The target is ADP-ribosylation factor-like protein 2.

Target sequence: MGLLTILKKMKQKEREVRLLMLGLDNAGKTTILKKFNGEDINTISPTLGFNIKTLEHRGFKLNMWDVGGQKSLRSYWRNYFESTDGLIWVVDSADRARLQDCAQELSGLLLEERLAGATLLVFANKQDLPGALSKDAIKEAMELDNIKTHHWCIQGCSAVTGENLLTGIDWLLDDISSRIFTAD

Starting nanobody, numbered sequentially along its chain: DVQLVESGGGLVHPGGSLRLSCAASGRTFSISAMGWFRQAPGKDREFVAAIYRIIGSTYYADSVQGRFTISRDNDKNSVYLQMNSLKPEDTAVYYCAALSRRSTSFTPEDMEYWGRGTQVTVSS

Backbone model:
């Protein structure tokens, strides 16, 4: 009985889910975090752009970890992979110039052994902006249909208006729950 | 595959109530949500209500909010639509539908499985 099995039993008892939110800088991660009602954001490291927010949703305790996406900070992302149940990848739908970089970073994350088994939610953010690519265009450009190693889905959303944020989170939580809380 | 079987349709006066049922069978572990769409003659199918199977989150079209209630019984792999304060505009064929675990949208294009439908008629 390994440490991971022990941690899963503890999560089942408390209905606790850990979500890691990553993406390039300016993707809108912190704005998304601020849109959820819950405890105030606990800024752990302002230099790294590291924030935690805890909220209760659908009888689950969600711990959302928001980590800075600037290029110089991406090497620190690995420090937060452990015990992640869900990975939220936030894409700036209006930033065509960096979409390939965004896809390359995501591909690297999906190879990480400590993220194996995590469910992936891709937020195609900034759908409120003119010129934003549709979620289907982003799915094609990032070749998301090639992902075979993780359960995943893409959701168009707007952190500014709050549109479709809860829809995406509900999908993510339902998929995580089907693996963690029904494994017994 | 997943099979969906609806029941509970019928004729009812305006202001009346009906309860629709949908039972799922087969590979039900592959679906994340179940719900209802409706189609009036000459119109496209439109979303009515949906419920996530495990977390129980519910969603409603604006036109039915406050009048319709969706619920589930996971032991029976079933969902129910309680329709109150029915109006003639609610007249349609009601279809049960199921969303695969790869989709988050409640649109006809994203629903993977469909029932055959049950007629609901609201007239005086």
């Amino acid at each position: 009985m390994g440490l991971l099995t022990i941690l899963k039993k503890m999560k089942q008892k408390e209905r606790e889910v850990r979500l890691l939110m990553l993406g390039l800088d300016n993707a809108g991660k912190t704005t998304i975090l601020k849109k959820f009602n819950g405890e105030d954001i606990n800024t752990i490291s302002p230099t790294l752009g590291f924030n935690i927010k805890t909220l209760e949703h659908r009888g689950f305790k969600l711990n959302m970890w928001d980590v800075g996406g600037q290029k110089s900070l991406r090497s620190y992302w690995r420090n937060y992979f452990e015990s992640t149940d869900g990975l939220i990848w936030v894409v700036d739908s209006a930033d065509r110039a960096r979409l390939q970089d965004c896809a390359q970073e995501l591909s690297g994350l999906l190879l990480e052994e400590r993220l194996a088994g995590a469910t992936l939610l891709v937020f195609a953010n900034k759908q409120d902006l003119p010129g934003a690519l549709s979620k289907d265009a982003i799915k094609e450009a990032m070749e998301l249909d090639n992902i075979k190693t993780h359960h995943w889905c893409i959701q168009g959303c707007s952190a500014v208006t709050g549109e479709n944020l809860l829809t995406g989170i509900d999908w993510l939580l339902d998929d995580i729950s089907s693996r963690i809380f029904t494994a017994d | 595959d997943v099979q969906l079987v609806e029941s509970g349709g019928g004729l009812v006066h305006p202001g009346g109530s009906l309860r629709l049922s949908c039972a799922a069978s087969g590979r039900t572990f592959s679906i994340s949500a179940m719900g209802w769409f409706r189609q009036a003659p000459g119109k496209d199918r439109e979303f009515v209500a949906a419920i996530y199977r495990i977390i129980g989150s519910t969603y409603y079209a604006d036109s039915v909010q406050g009048r319709f209630t969706i619920s589930r019984d996971n032991d029976k792999n079933s969902v129910y639509l309680q329709m109150n304060s029915l109006k003639p505009e609610d007249t349609a064929v009601y279809y049960c539908a199921a969303l695969s675990r790869r989709s988050t949208s409640f649109t006809p294009e994203d629903m993977e499985y469909w029932g055959r439908g049950t007629q609901v008629t609201v007239s005086s």

All structures and binding effects here are computational predictions, not measurements.

## Round 1: S32R, Y52I

In the binder, S32 of CDR1 grazes target D174, while Y52 of CDR2 packs against the target's helical residues D170, W171 and D174. The predicted interaction with the target suffers. The variant has no reliable pose, so neither substitution can be singled out, and both are dropped.

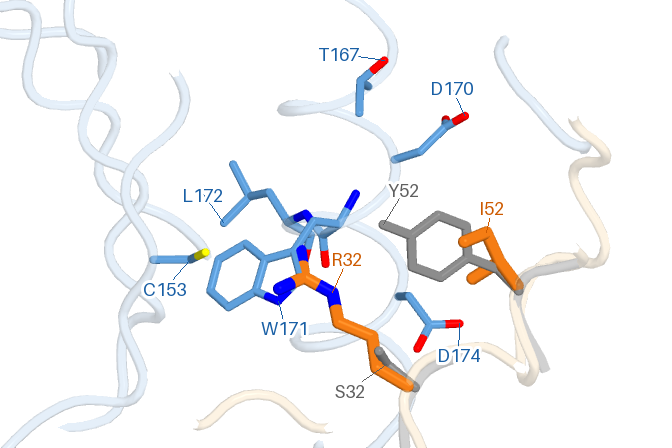
Y52I and S32R overlaid on the earlier pose near target D170, W171 and D174, with old side chains gray, new ones orange and target residues blue. These views use one predicted model apiece and draw its polar contacts as dashes; a bond that most other predictions lack is treated as absent in the text.

## Round 2: Y52N, I55R, S57Y

Besides Y52, this round changes two other CDR2 residues. I55 packs on target D170, L173 and D174, and S57 hydrogen-bonds to target R58 and D170. The variant is predicted to bind more loosely than the starting design. Its placement is uncertain, though lost packing or crowding by larger side chains could contribute.

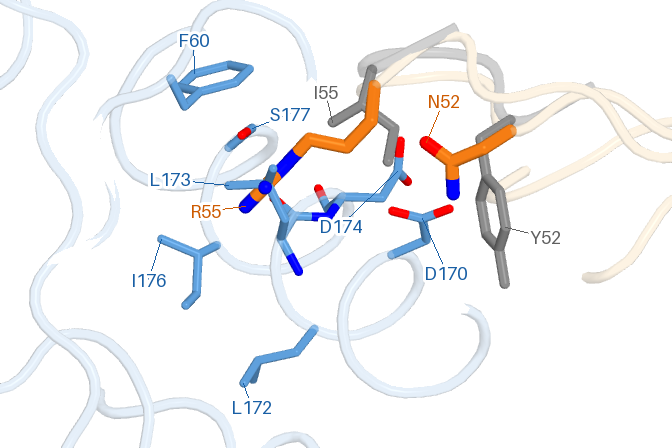
I55R and Y52N overlaid on the earlier pose near target F60, D170, L173 and D174.

## Round 3: Y52M

Only the binder's ring against target D170, W171 and D174 changes. The prediction places Y52M below the starting design. No dependable pose emerges, but a flexible methionine probably covers this helix surface less well than a flat aromatic ring.

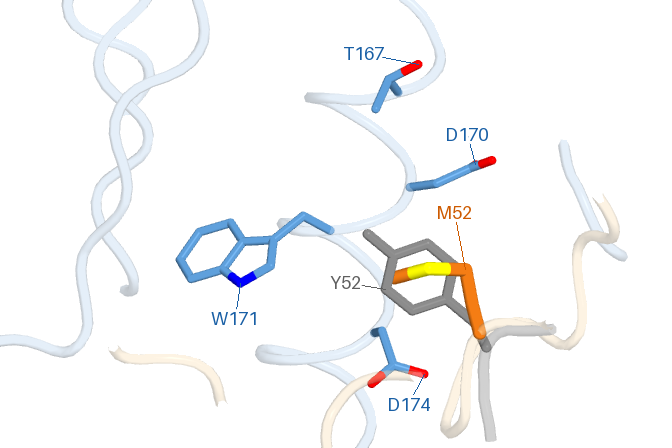
Y52M overlaid on the earlier pose near target T167, D170, W171 and D174.

## Round 4: S32D, Y52F, Y59I

Binder S32 and Y52 both lie by target D174, and Y59 in CDR2 hydrogen-bonds to target D170. Modelled binding deteriorates, and the starting design stays. The pose is unresolved. D32 may be repelled by the acidic helix, and I59 cannot make the tyrosine's hydrogen bond, so the loss cannot be pinned on F52.

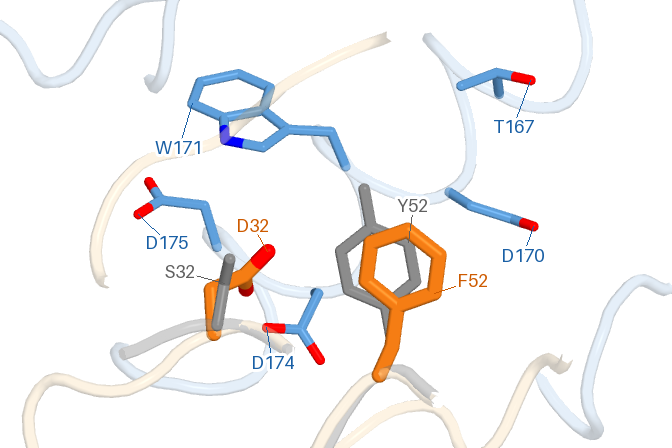
Y52F and S32D overlaid on the earlier pose near target D170, W171, D174 and D175.

## Round 5: S100G, S103Y, T104V

In the binder's CDR3, S100 has no stable contact and S103 brushes target C153 and W171. T104 packs on both and hydrogen-bonds to target Q155. For predicted binding, the combination is beneficial, and it becomes the best design so far.

Y103 packs on target K135 and I154 and hydrogen-bonds to D136 and K139, while V104 rests on target Q155, T167 and W171. G100 remains uninvolved. Binder Y52, Y59 and R102 gain hydrogen bonds to the target backbone at T167, L166 and W152, respectively. Binder R101 loses its backbone hydrogen bond to target W171 and its salt bridge to D174. Tyrosine's longer reach plausibly helps, but the three substitutions share the credit.

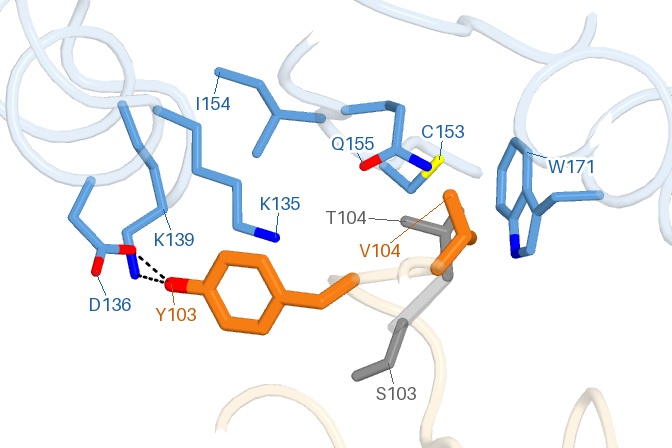
T104V and S103Y with target K135, D136, K139, Q155 and W171.

## Round 6: I55F, V104T, S105L

Binder I55 now packs on target F60 as well as D170, L173 and D174. V104 lies on target Q155, T167 and W171, and S105 hydrogen-bonds to Q155. Judged against the best design so far, the variant has greatly diminished predicted binding. It cannot be placed reliably. F55 may be too bulky, and L105 has no hydroxyl to offer.

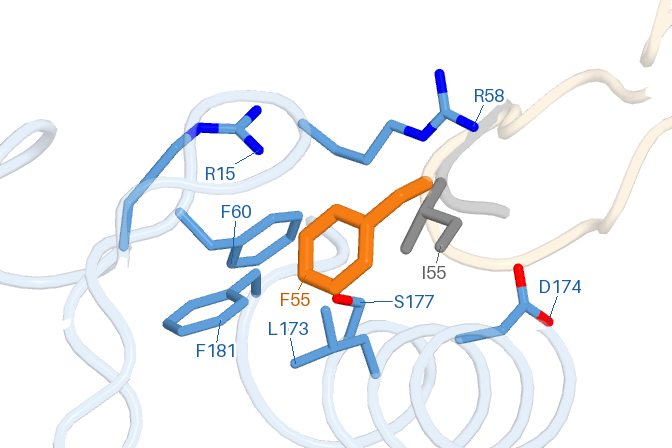
I55F overlaid on the earlier pose near target R58, F60, L173 and D174.

## Round 7: Y52N

Binder Y52 covers target D170, W171 and D174 and now also hydrogen-bonds to the T167 backbone. The predicted interaction suffers badly. No clear pose results, but as with methionine, losing the ring is the likely cause, and a small polar amide seems a poor replacement.

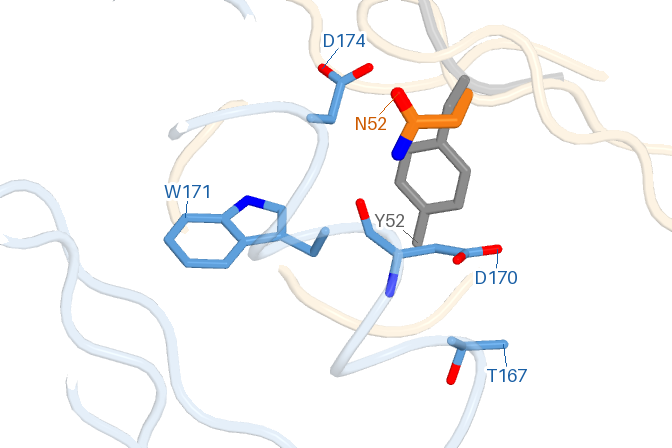
Y52N overlaid on the earlier pose near target T167, D170, W171 and D174.

## Round 8: I54L

I54 in the binder's CDR2 packs on target D174, S177 and S178, and its backbone hydrogen-bonds to D174. The variant is expected to bind more loosely than the best design so far. Its pose is uncertain. Leucine is similarly hydrophobic but branches farther from the backbone, which suggests that shape matters here.

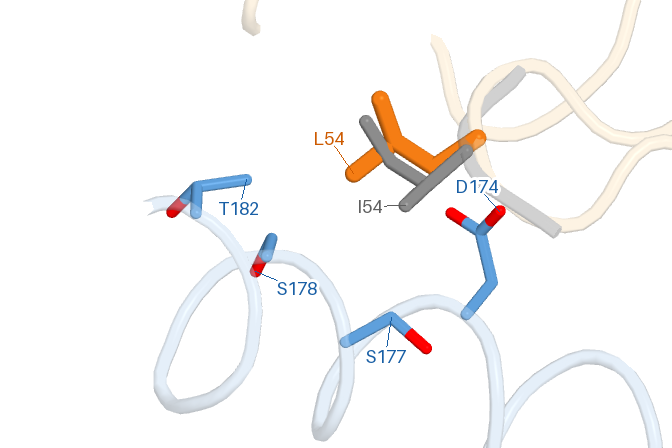
I54L with target D174, S177, S178 and T182.

## Round 9: S32P, I54R, F106I

Binder S32 skims target W171 and D174, I54 lies on target D174, S177 and S178, and F106 in CDR3 packs on target T167. The prediction puts this variant far below the best design so far. Without a trustworthy pose, altered packing cannot be separated from a proline's effect on CDR1.

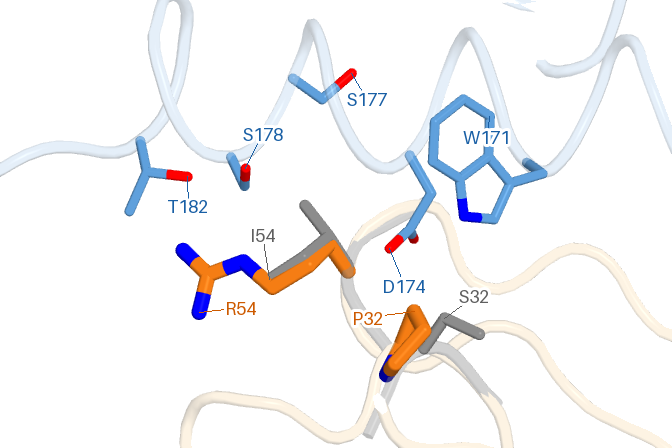
I54R and S32P overlaid on the earlier pose near target W171, D174, S177 and S178.

## Round 10: R101Q

Binder R101, without its original salt bridge, only brushes target H151, W152, C153 and W171. Modelled binding improves, and R101Q is carried forward. Q101 touches target W152, C153 and W171 just as lightly, so the contacts do not explain the gain. Removing a charge that lacks a partner may help.

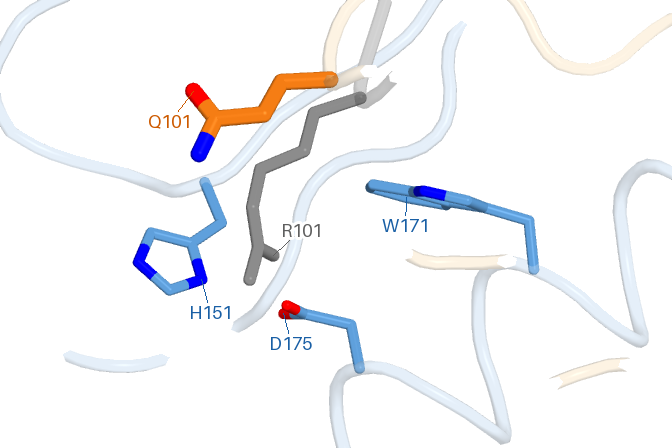
R101Q with target H151, W171 and D175.

## Round 11: Y103V

Binder Y103 packs on target K135, K139 and I154 and hydrogen-bonds to D136 and K139. For predicted binding, Y103V is detrimental. V103 retains only the contact with target K135. Binder V104 gains a backbone hydrogen bond to target Q155 and packing on T167, while S105 loses its bond to Q155. Valine is probably too short to span this site, and it lacks a polar tip.

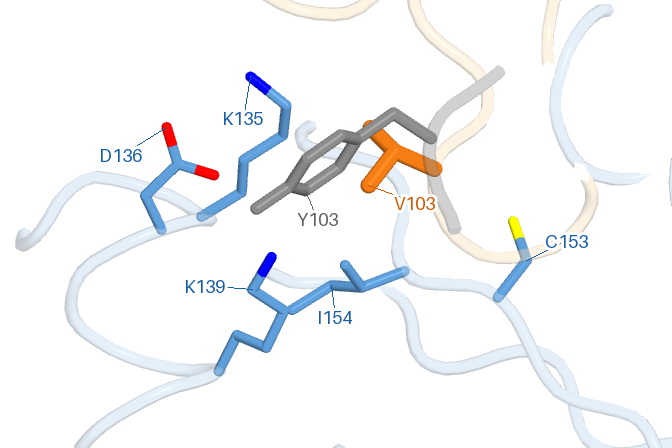
Y103V with target K135, D136, K139 and I154.

## Round 12: Y52F, V104P

Binder Y52 packs on target D170, W171 and D174 and bonds to the T167 backbone, while V104 sits on target C153, Q155 and W171. Judged against the best design so far, the pair confers greatly improved predicted binding, and both are kept.

F52 preserves the ring's packing without the hydrogen bond, and binder Y59 gains a bond to the target's T167 backbone. P104 keeps valine's packing partners and adds a backbone hydrogen bond to target Q155. Proline may hold CDR3 in a suitable shape, though neither substitution is tested alone.

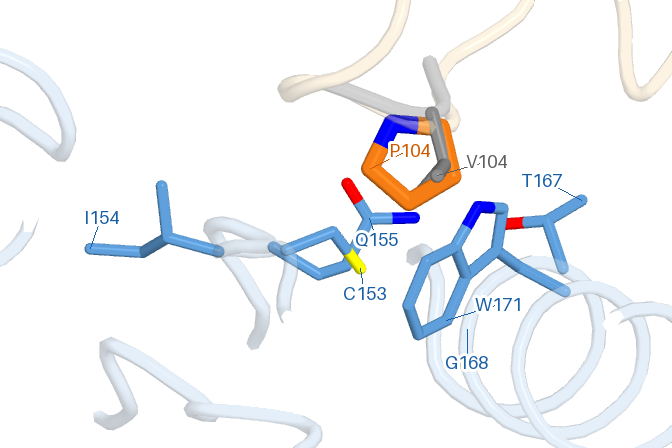
V104P with target C153, Q155, T167 and W171.

## Round 13: I55S, Y103V, P104K

Binder I55 packs by target F60 and L173, Y103 spans target K135, D136 and K139, and P104 rests on target C153, Q155 and W171. The predicted interaction suffers severely. No firm pose is found. Y103V is already unfavorable alone, and the other two substitutions probably give up further nonpolar packing.

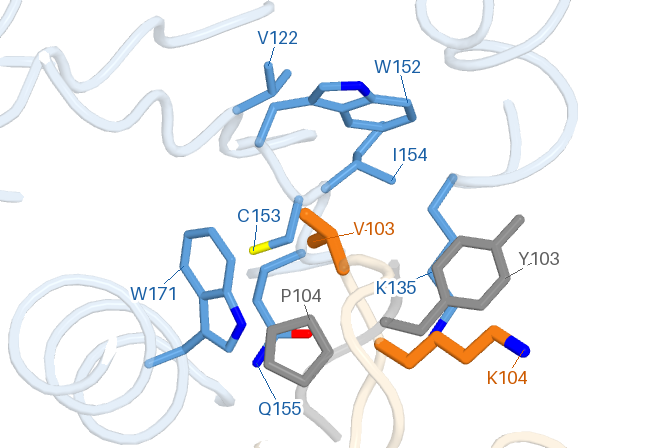
Y103V and P104K overlaid on the earlier pose near target K135, C153, Q155 and W171.

## Round 14: R102P

Binder R102 packs on target W152, hydrogen-bonds to its backbone, and pairs backbone to backbone with target I154. The variant is predicted to bind far more loosely than the best design so far. P102 keeps the packing and the I154 pairing but loses the bond to W152. That loss, perhaps with strain from a second proline in this short stretch, may explain the drop.

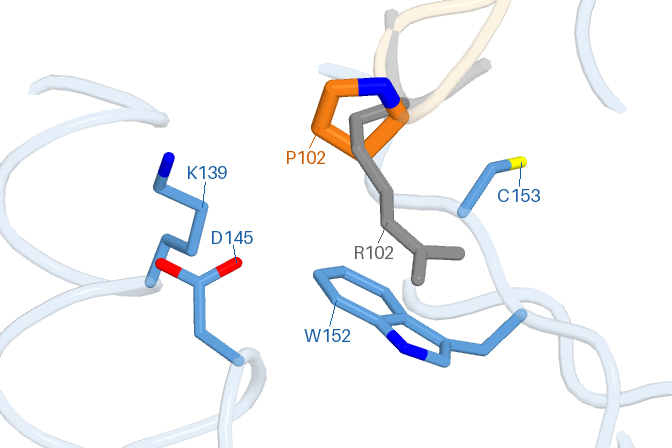
R102P with target K139, D145, W152 and C153.

## Round 15: I55S, F106P

Binder I55 fills the space by target F60, D170, L173 and D174, and F106 lies against target T167. The prediction places the pair far below the best design so far. The binder's position is unclear, but both substitutions remove hydrophobic bulk, and proline may also distort CDR3.

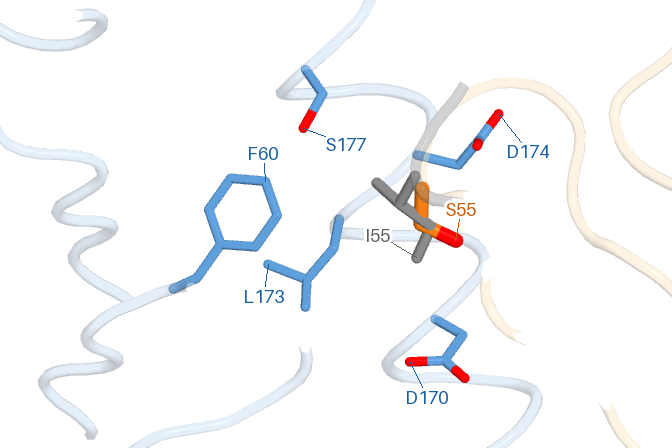
I55S overlaid on the earlier pose near target F60, D170, L173 and D174.

## Round 16: I55T, Y103F

Binder I55 packs on target F60, D170, L173 and D174, while Y103 hydrogen-bonds to target D136 and K139. Modelled binding deteriorates, and neither substitution is kept. T55 adds a hydrogen bond to target D174 but no longer packs on D170. F103 retains the ring's packing and loses both hydrogen bonds. Either loss could be responsible.

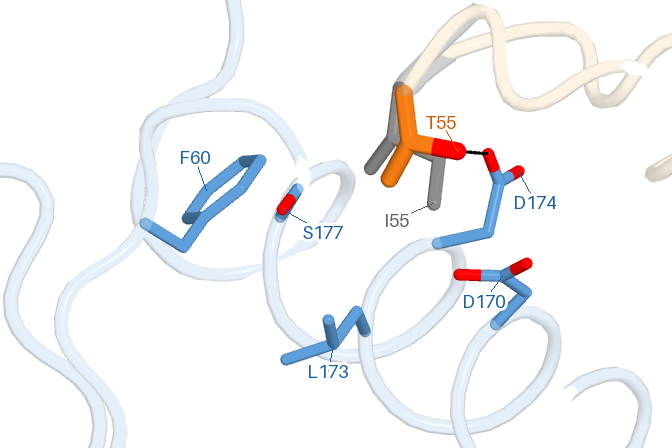
I55T with target F60, D170, L173 and D174.

## What the predictions favor

The best design overall comes from round 12 and carries Y52F, S100G, R101Q, S103Y and T104P. It has a confidently modelled interface and is predicted to bind far better than the starting design.

Final sequence: DVQLVESGGGLVHPGGSLRLSCAASGRTFSISAMGWFRQAPGKDREFVAAIFRIIGSTYYADSVQGRFTISRDNDKNSVYLQMNSLKPEDTAVYYCAALGQRYPSFTPEDMEYWGRGTQVTVSS

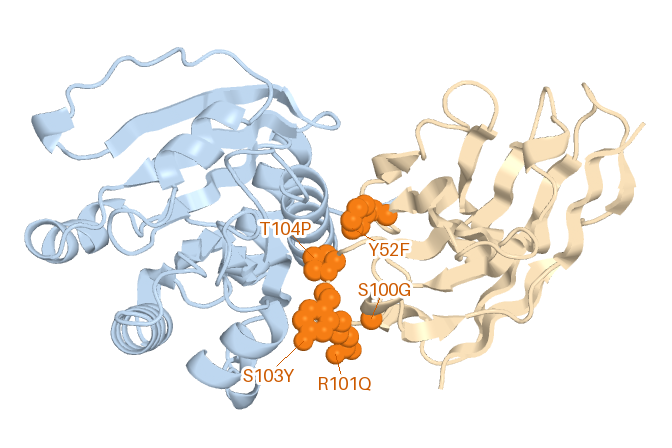
The final complex, with the target pale blue, the binder pale orange and side chains that differ from the start shown as orange spheres.

Against the target helix bearing D170, W171 and D174, the predictions favor an aromatic ring at binder position 52, with the hydroxyl dispensable, at least alongside P104. They favor isoleucine at binder positions 54 and 55, whose backbones both bond to target D174. Binder S57 and Y59 supply hydrogen bonds to target D170, although neither is varied alone.

Along the target strand from W152 to Q155, the predictions favor arginine at binder position 102 and a compact nonpolar residue at 104, with proline in the best combination. Tyrosine suits binder position 103, where it reaches target K135, D136 and K139, and neutral glutamine is preferred to arginine at 101. Binder F106 packs on target T167, and D110 forms a salt bridge with target K135.

The clearest things to avoid in the binder are losing the ring at 52, leucine at 54, proline at 102 and a short side chain at 103. Every replacement of I55 also lowers predicted binding, though always in company with other substitutions.